# Side-chain swaps in a minibinder against a Paracoccaceae monooxygenase

The binder covers a surface of a Paracoccaceae monooxygenase where a helical stretch runs beside a β-strand, with a short loop joining the two. The helical part presents aromatic and aliphatic side chains along with some acidic ones, and the strand offers backbone groups and polar side chains. The binder is a 65-residue minibinder that meets this surface with two helices and their connecting loop. All structures and binding effects described here are computed, and none has been measured.

Target sequence: MNSPHFAGVLAKPVKAFVYAEMQVSVPFENAPWRDRNPVLKTQPGLLAKTWLSGLRTNTLGGFYAFDSVETAWAYALDVVPKTAIAVQAAPYTRVFNASQSEEANRYSNSPYFD

Starting binder sequence: SKLQQLKIKKRIQQIQLPQVYEYLEELKYSGLDKKTEKKVKKMIKKAIEEKKKEIRETQEEIDKQ

Here is the predicted structure of the unmutated complex.
């Protein structure tokens, strides 16, 4: 039996990821995702964001898929630091190449590669 | 207070600056093609200079308090 493919697959192939987290005093129910998600729809190259909530640490995070290494770095270098100042927390940020891990992720059925 | 908020902003900017320098070092091991690596290196170097400018500007605002 073939399952239908999910509507909402990424509009373009993923080429890079950004992981960012911030130690804030705000639990996720008070996180400003309702205000931020519309802005993120206009972020150059952003294909998807997965919001992350830390267990017992009040950590707000995100895992971002970008259509290029350049747009991922632009986000990490410009947007993340400005957000960190606004929330008065230093971020932890890493940028990852998605192309180099494509085979591994397809084997593991990552939705970012189907 | 305004002064306290500016000092916190400056502290965060000061924490961020070495993080941007660290990106430059990490880029050496990124596995990127040469053209893309050169492009990202330029972006990181620009971000370093911009962060230095931000720290100076925040300090100037502190000095006016």
């Amino acid at each position: 039996m073939n399952s239908p493919h999910f509507a909402g697959v990424l509009a373009k192939p993923v080429k890079a990821f950004v992981y960012a987290e911030m130690q804030v005093s705000v639990p996720f129910e008070n996180a400003p995702w309702r205000d931020r998600n519309p802005v993120l729809k206009t972020q150059p190259g952003l294909l998807a964001k997965t919001w992350l909530s830390g267990l017992r640490t009040n950590t707000l995070g995100g895992f971002y898929a970008f259509d290029s290494v350049e747009t991922a770095w632009a986000y990490a270098l410009d947007v993340v630091p400005k957000t960190a100042i606004a929330v008065q927390a230093a971020p932890y940020t890493r940028v990852f190449n998605a192309s180099q891990s494509e085979e591994a992720n397809r084997y593991s059925n990552s939705p970012y590669f189907d | 207070s305004k002064l306290q908020q500016l000092k916190i902003k400056k502290r965060i900017q000061q924490i961020q600056l070495p993080q941007v320098y660290e990106y430059l070092e990490e880029l050496k091991y990124s596995g990127l093609d040469k053209k893309t690596e050169k492009k990202v290196k330029k972006m990181i170097k620009k971000a370093i200079e911009e962060k230095k400018k931000e720290i100076r500007e925040t300090q100037e605002e502190i000095d006016k308090q």

Each design is built from and compared with the baseline, the best binder so far, which is initially the starting sequence. Swaps are always in the binder, and every residue numbered 69 or higher belongs to the target.

## 1. p.Leu32Gln

Leu32, in the binder's loop, rests against target Val69. With glutamine here, predicted affinity is essentially unchanged, and the baseline stays. Gln32 keeps the Val69 contact and adds a hydrogen bond to target Asn97, while binder Ser30 gains a backbone hydrogen bond to Gln100. These polar gains may only offset the loss of a hydrophobic side chain.

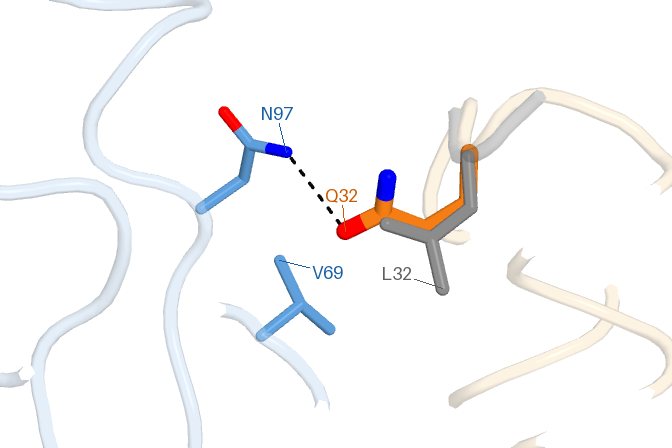
The p.Leu32Gln swap, with the old side chain in gray, the new one in orange, and target Val69 and Asn97 in blue. Dashes in these pictures mark polar contacts in a single prediction; the text counts only contacts that most of the models share.

## 2. p.Lys51Val

Lys51, in the second helix, only grazes target Pro81. The valine design scores level with the baseline and is not kept. Val51 has no lasting target contact, although binder Ile12 picks up Ala84. The lysine probably contributes little in this setting.

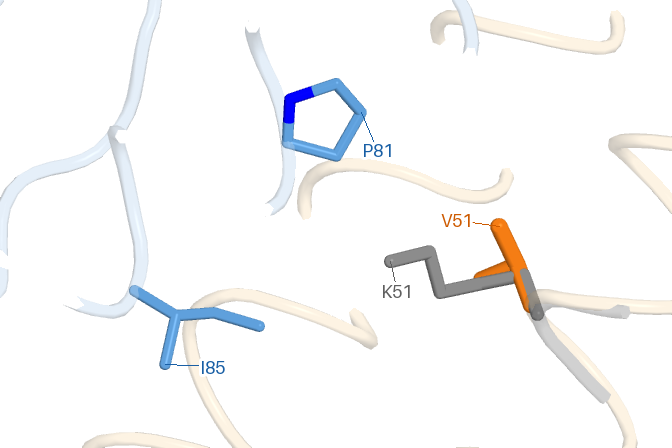
The p.Lys51Val swap with target Pro81 and Ile85.

## 3. p.Gln13Met + p.Gln16Glu + p.Glu22Thr + p.Met43Tyr

In the first helix, Gln13 and Glu22 brush target Ile85 and Arg94, respectively, and Gln16 lies against Pro81 and hydrogen-bonds to its backbone. Met43, in the second helix, contacts Trp73, Ala74 and Leu77. The combination is predicted to impair binding and is dropped.

Met13 and Thr22 make no stable contact, and Glu16 touches Pro81 and Pro91 without the hydrogen bond. Tyr43 keeps Ala74 and Leu77 and bonds to Asp78, but leaves Trp73. Elsewhere, the first helix gains contacts while binder Thr36, Lys39 and Ile44 each lose some packing. The bulky tyrosine may unseat the second helix, though no swap is isolated here.

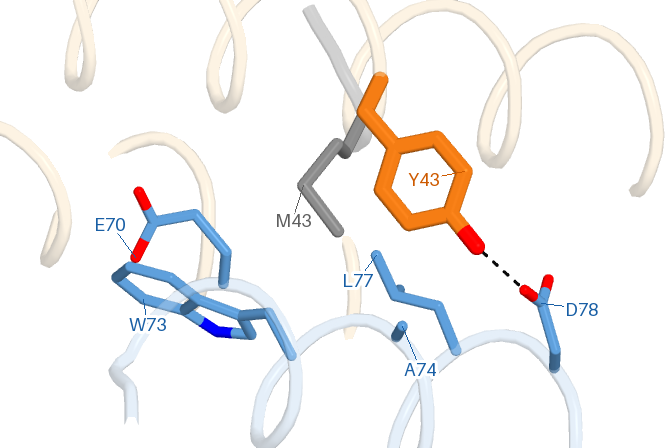
The p.Met43Tyr swap with target Glu70, Trp73, Ala74, Leu77 and Asp78.

## 4. p.Thr36Pro

Thr36 sits early in the second helix, against target Val69. The proline design is predicted to bind more weakly, so threonine stays. Pro36 loses Val69 and only skims Glu70. The lost packing is a likely cause, and proline's constrained backbone may add to the cost.

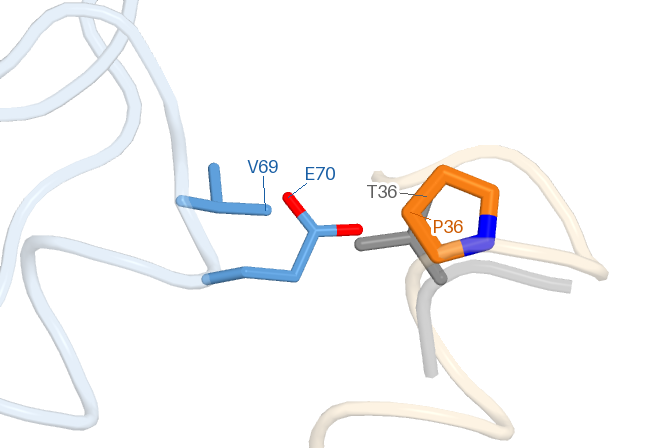
The p.Thr36Pro swap with target Val69 and Glu70.

## 5. p.Leu32Ala

This swap shortens the loop leucine that covers target Val69. The modelled interface deteriorates, and the design is set aside. Ala32 makes only glancing contact with Asn97, to which binder Ser30 gains a backbone hydrogen bond. Since glutamine is tolerated here, the position seems to need enough length to reach Val69.

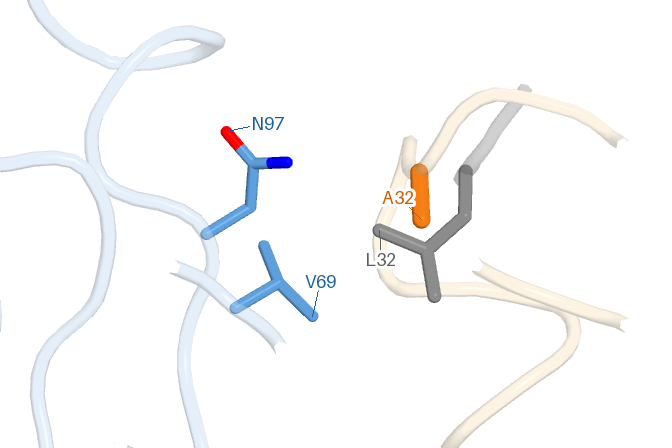
The p.Leu32Ala swap with target Val69 and Asn97.

## 6. p.Val40Met

Val40, in the second helix, lies against target Trp73. With methionine, predicted affinity is far lower, and valine is retained. Met40 touches both Glu70 and Trp73, and the first helix gains some packing, but binder Thr36 loses Val69 and Met43 loses Trp73. A longer side chain in this apparently tight space probably props its neighbours away from the target.

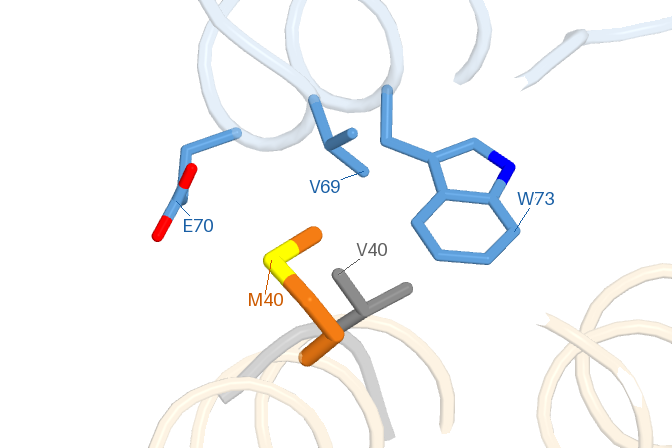
The p.Val40Met swap with target Val69, Glu70 and Trp73.

## 7. p.Lys9Gln + p.Tyr23Ile + p.Glu26Asp + p.Ile44Val

Binder Lys9 leans on target Ile85, Tyr23 and Ile44 each contact Trp73 and Leu77, and Glu26 forms a salt bridge with Arg94. The design scores far below the baseline and is discarded.

Gln9 keeps Ile85, but Ile23 reaches only Trp73, Val44 reaches only Leu77, and Asp26 loses the salt bridge. Binder Gln19 also loses its hydrogen bond to the Pro91 backbone. Shortening several interface side chains at once plausibly loosens the fit, but their shares of the loss cannot be separated.

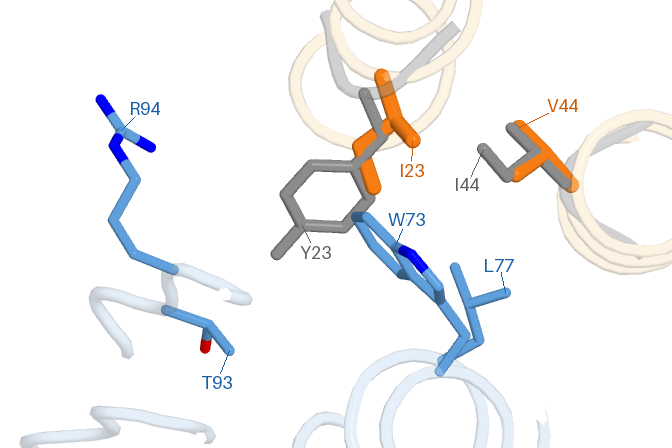
The p.Tyr23Ile and p.Ile44Val swaps with target Trp73, Leu77, Thr93 and Arg94.

## 8. p.Gln16Leu

Gln16, in the first helix, touches target Pro81 and donates a hydrogen bond to its backbone. Leucine is predicted to improve binding, and this design becomes the baseline.

Leu16 gives up the hydrogen bond and lies against both Pro81 and Pro91. Binder Ile12 gains Ala84, while Lys51 settles on Pro81 and bonds to the Leu77 backbone. Proline rings are largely nonpolar, so leucine probably suits this spot better than an amide that must shed water to enter it. Glu16 in design 3 reaches the same prolines, but carries a charge and comes with other swaps.

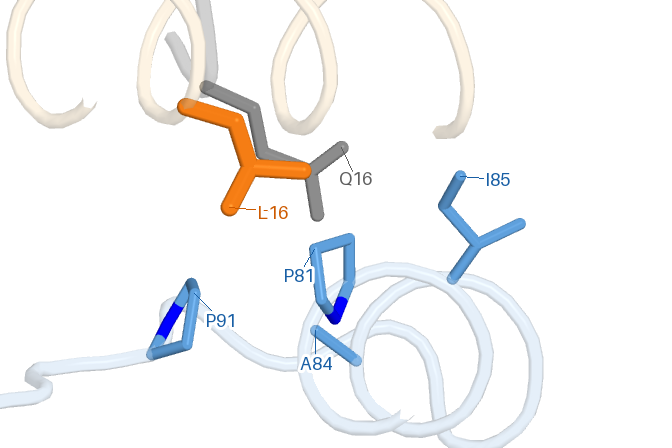
The p.Gln16Leu swap with target Pro81, Ala84, Ile85 and Pro91.

## 9. p.Leu32Met

In the new baseline, loop residue Leu32 still covers target Val69. Methionine leaves predicted binding about the same and is not adopted. Met32 holds the same contact, consistent with reach mattering more here than exact shape.

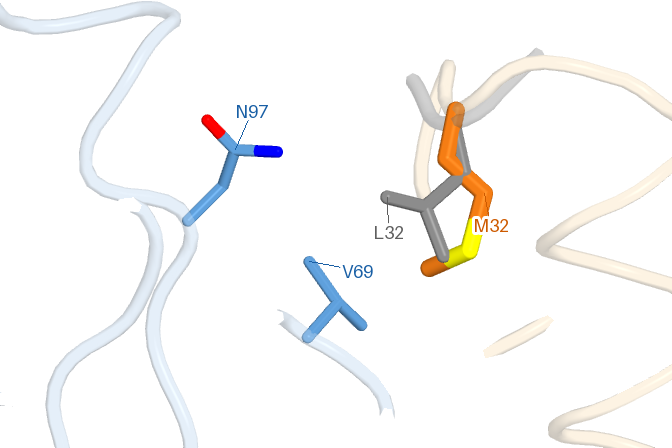
The p.Leu32Met swap with target Val69 and Asn97.

## 10. p.Ser30Gln

Ser30, at the end of the first helix, has only marginal contact with target Asn97 and Gln100. The glutamine design is predicted to bind far more tightly and becomes the baseline, carrying Leu16 with it.

The Gln30 side chain hydrogen-bonds to the backbone of Val95, and its own backbone bonds to Asn97. Binder Gly31 gains a backbone hydrogen bond to Asn97, Leu32 packs against that residue, and Met43 picks up Leu77. The longer amide apparently spans a gap to the target strand that serine cannot, which may anchor the binder's loop.

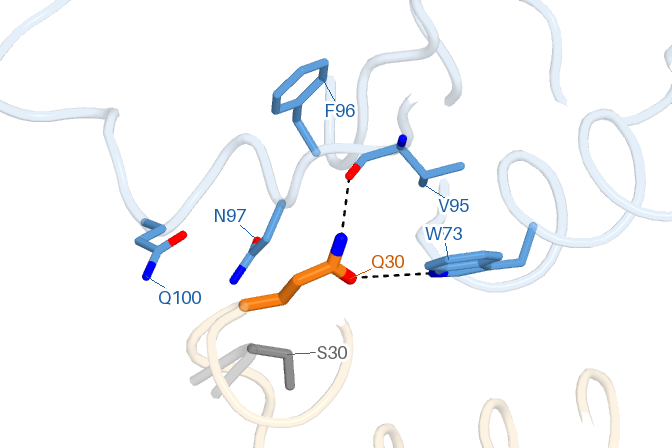
The p.Ser30Gln swap with target Trp73, Val95, Phe96, Asn97 and Gln100.

## 11. p.Tyr23His

Tyr23, in the first helix, lies across target Trp73 and Leu77. With histidine, the design scores on a par with the baseline, which is retained. His23 touches only Trp73, and binder Met43 also lets go of Leu77. A smaller ring on Trp73 appears sufficient at this position.

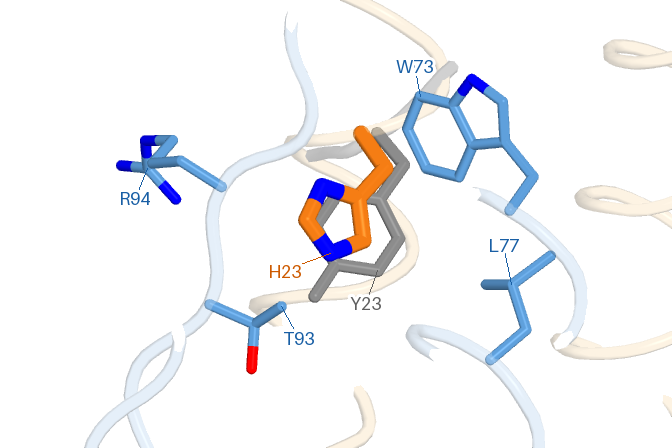
The p.Tyr23His swap with target Trp73, Leu77, Thr93 and Arg94.

## 12. p.Glu22Gln + p.Tyr23Gln + p.Glu26Asp + p.Gly31Lys

In this baseline, Glu22 grazes target Arg94, Tyr23 contacts Trp73 and Leu77, Glu26 has no stable partner, and the Gly31 backbone bonds to Asn97. Predicted affinity is lower with these swaps, and none is kept.

Gln22 and Asp26 make no lasting contact, Gln23 holds only Trp73, and binder Met43 loses Leu77. Lys31 preserves the backbone bond and adds packing against Gln100. Losing both the ring at position 23 and a negative charge near Arg94 could be responsible, but the cause is not isolated.

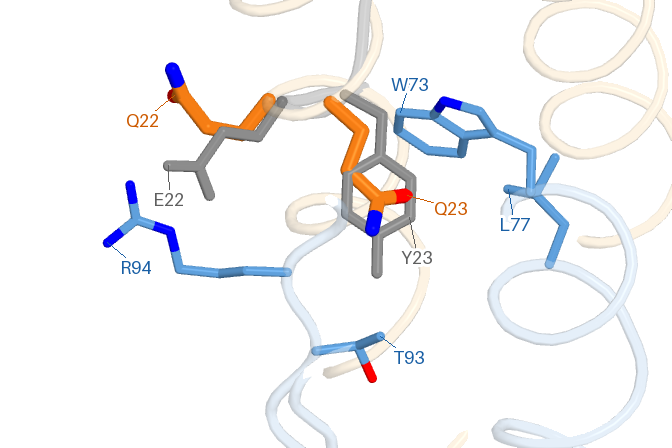
The p.Tyr23Gln and p.Glu22Gln swaps with target Trp73, Leu77, Thr93 and Arg94.

## 13. p.Thr36Val

Thr36 rests on target Val69, and valine replaces its hydroxyl with a methyl group. Predicted affinity holds steady, so the baseline stands. Val36 makes the same contact, suggesting that the small, branched shape matters more than the hydroxyl.

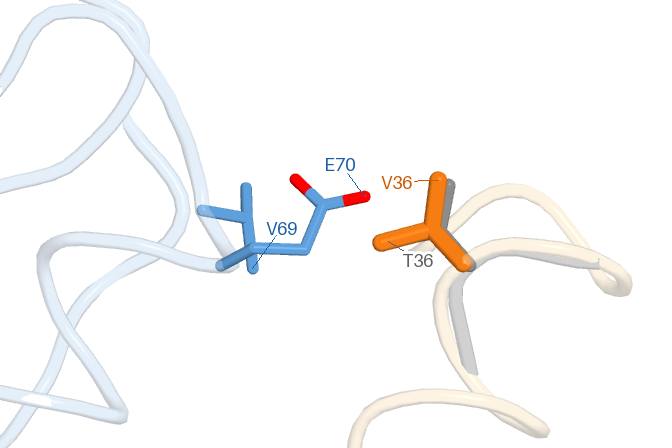
The p.Thr36Val swap with target Val69 and Glu70.

## 14. p.Thr36Tyr

Here the threonine against target Val69 becomes an aromatic residue. The swap is predicted to impair binding and is not carried forward. Tyr36 lies on Glu70 instead of Val69, and binder Ile15 loses Ala90. The ring is probably too large for the site, and as with proline, the poorer prediction accompanies loss of Val69.

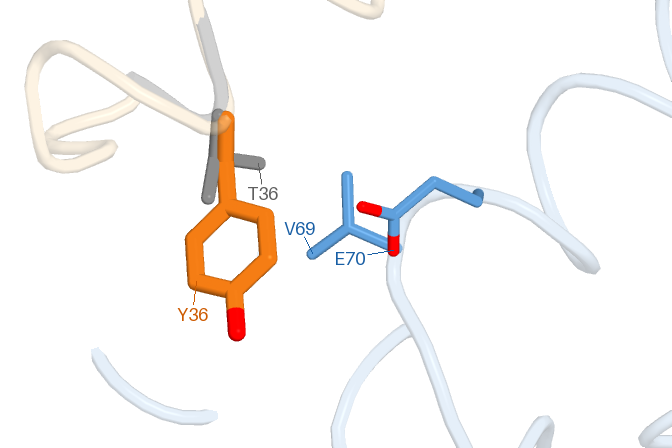
The p.Thr36Tyr swap with target Val69 and Glu70.

## 15. p.Gln13Gly + p.Gln19Trp + p.Tyr23Ala + p.Lys51Val

Binder Gln13 skims target Ile85, Gln19 bonds to the Pro91 backbone, and Tyr23 covers Trp73 and Leu77. Lys51 touches Pro81 and bonds to the Leu77 backbone. The modelled interface neither improves nor deteriorates appreciably, and the baseline remains.

Trp19 spreads over Trp73, Ala76, Leu77 and Thr93 and hydrogen-bonds to the Thr93 backbone. Ala23 keeps only Trp73, and Gly13 and Val51 have no stable contact. Binder Gln5 loses a hydrogen bond to Gln88, and Ile44 loses Leu77. The indole may fill space vacated by tyrosine and so balance the losses.

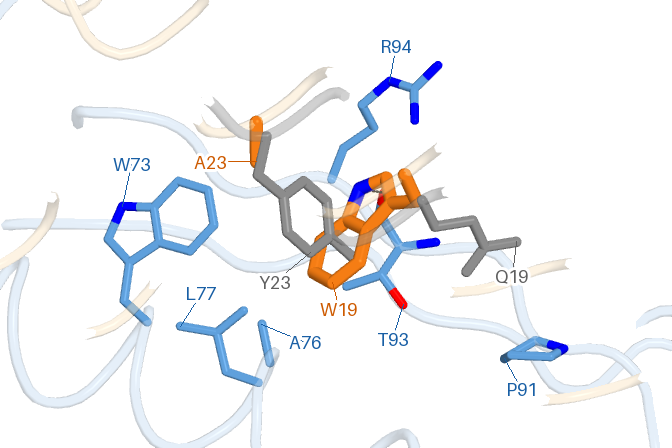
The p.Gln19Trp and p.Tyr23Ala swaps with target Trp73, Ala76, Leu77, Pro91, Thr93 and Arg94.

## 16. p.Gln13Glu + p.Val20Asn + p.Tyr23His + p.Thr36Val

Gln13 and Val20 lightly touch target Ile85 and Leu77, respectively, while Tyr23 lies on Trp73 and Leu77 and Thr36 on Val69. The design scores above the baseline and replaces it, so all four swaps are carried forward.

Glu13 and Asn20 remain marginal, His23 contacts only Trp73, and Val36 keeps Val69. Binder Gln5, Ile15 and Met43 lose their contacts with Gln88, Ala90 and Leu77, respectively. The contacts do not explain the gain. His23 and Val36 are each neutral alone, so it may stem from the other swaps or from the combination.

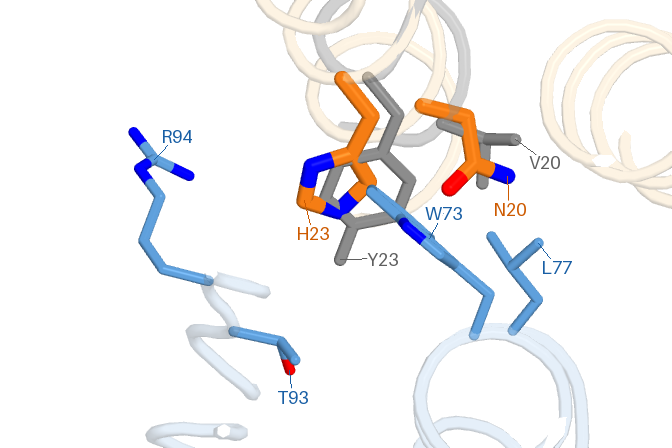
The p.Tyr23His and p.Val20Asn swaps with target Trp73, Leu77, Thr93 and Arg94.

## 17. p.Lys51Leu

Lys51 now only brushes target Pro81. The leucine design is predicted to bind about as tightly as the baseline and is not kept. Leu51, like valine earlier, finds no lasting partner, suggesting that this position is peripheral, although binder Ile44 regains Leu77.

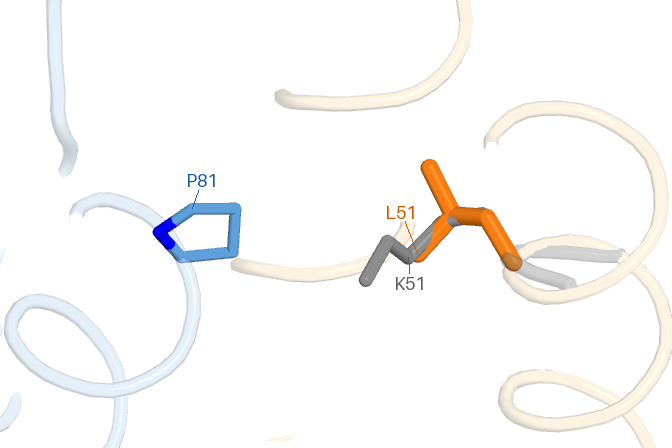
The p.Lys51Leu swap with target Pro81.

## 18. p.Gly31His

Gly31, in the loop, hydrogen-bonds through its backbone to target Asn97. Histidine makes no clear difference to predicted affinity, and glycine stays. His31 keeps the bond and adds contact with Gln100. The position probably tolerates a side chain because its main interaction runs through the backbone.

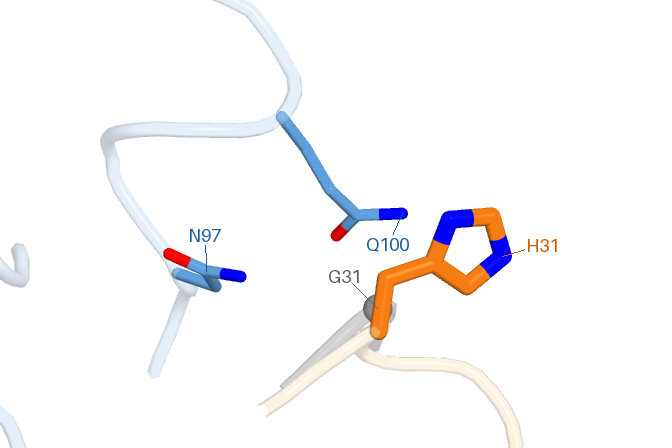
The p.Gly31His swap with target Asn97 and Gln100.

## 19. p.Met43Ile

Met43 extends from the second helix onto target Trp73 and Ala74. With isoleucine, the modelled interface deteriorates sharply, and methionine is retained. Ile43 loses both contacts and merely grazes Leu77. Binder Tyr29 loses a backbone hydrogen bond to Gln100, while Gln19 gains Tyr92. Although also hydrophobic, the shorter, β-branched isoleucine probably lacks the reach and flexibility this site needs.

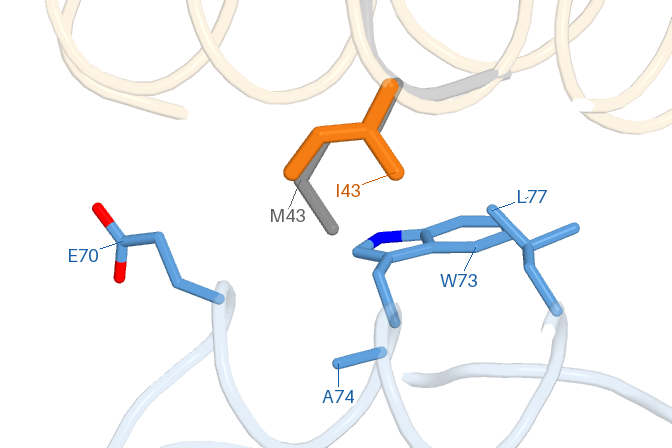
The p.Met43Ile swap with target Glu70, Trp73, Ala74 and Leu77.

## The final binder and what the target favors

The best binder overall is design 16, which is predicted to bind far more tightly than the start and has a confidently modelled interface. It carries p.Gln13Glu + p.Gln16Leu + p.Val20Asn + p.Tyr23His + p.Ser30Gln + p.Thr36Val.

Final binder sequence: SKLQQLKIKKRIEQILLPQNYEHLEELKYQGLDKKVEKKVKKMIKKAIEEKKKEIRETQEEIDKQ

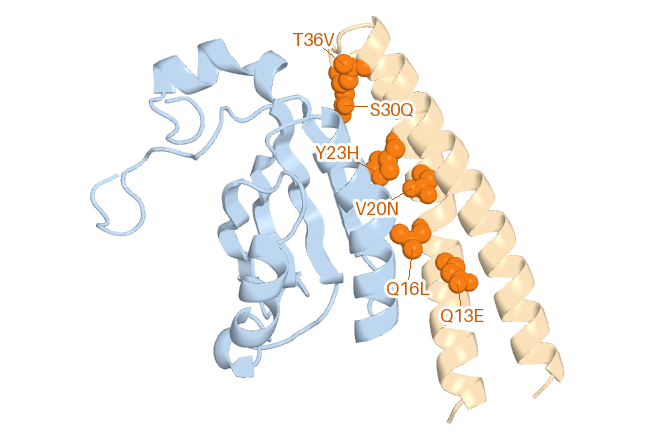
The whole final complex, with the target in pale blue, the binder in pale orange, and side chains that differ from the start as orange spheres.

The predictions favor a binder that combines fitted hydrophobic packing on the target's helical surface with hydrogen bonds along its strand. The clearest gains come from leucine at binder position 16, against target Pro81 and Pro91, and glutamine at position 30, which reaches the Val95 backbone. In the final model, binder Ile8, Lys9 and Ile12 cover the region around Ile85 and Gln88, Gln19 bonds to the Pro91 backbone, and Glu22 pairs with Arg94.

Around target Trp73, the predictions favor compact valine at position 40 and long, flexible methionine at position 43, with either tyrosine or histidine at position 23. Target Val69 is best served by a small, branched threonine or valine at position 36, together with a side chain at position 32 that can reach it, such as leucine, methionine or glutamine. Positions 31 and 51 tolerate the single swaps tried.

The models argue most strongly against methionine at position 40, isoleucine at position 43, and shortening positions 9, 23, 26 and 44 together. They also disfavor alanine at position 32 and proline or tyrosine at position 36. Added contacts do not by themselves raise predicted affinity, particularly when they come at the expense of packing on Val69 or Trp73.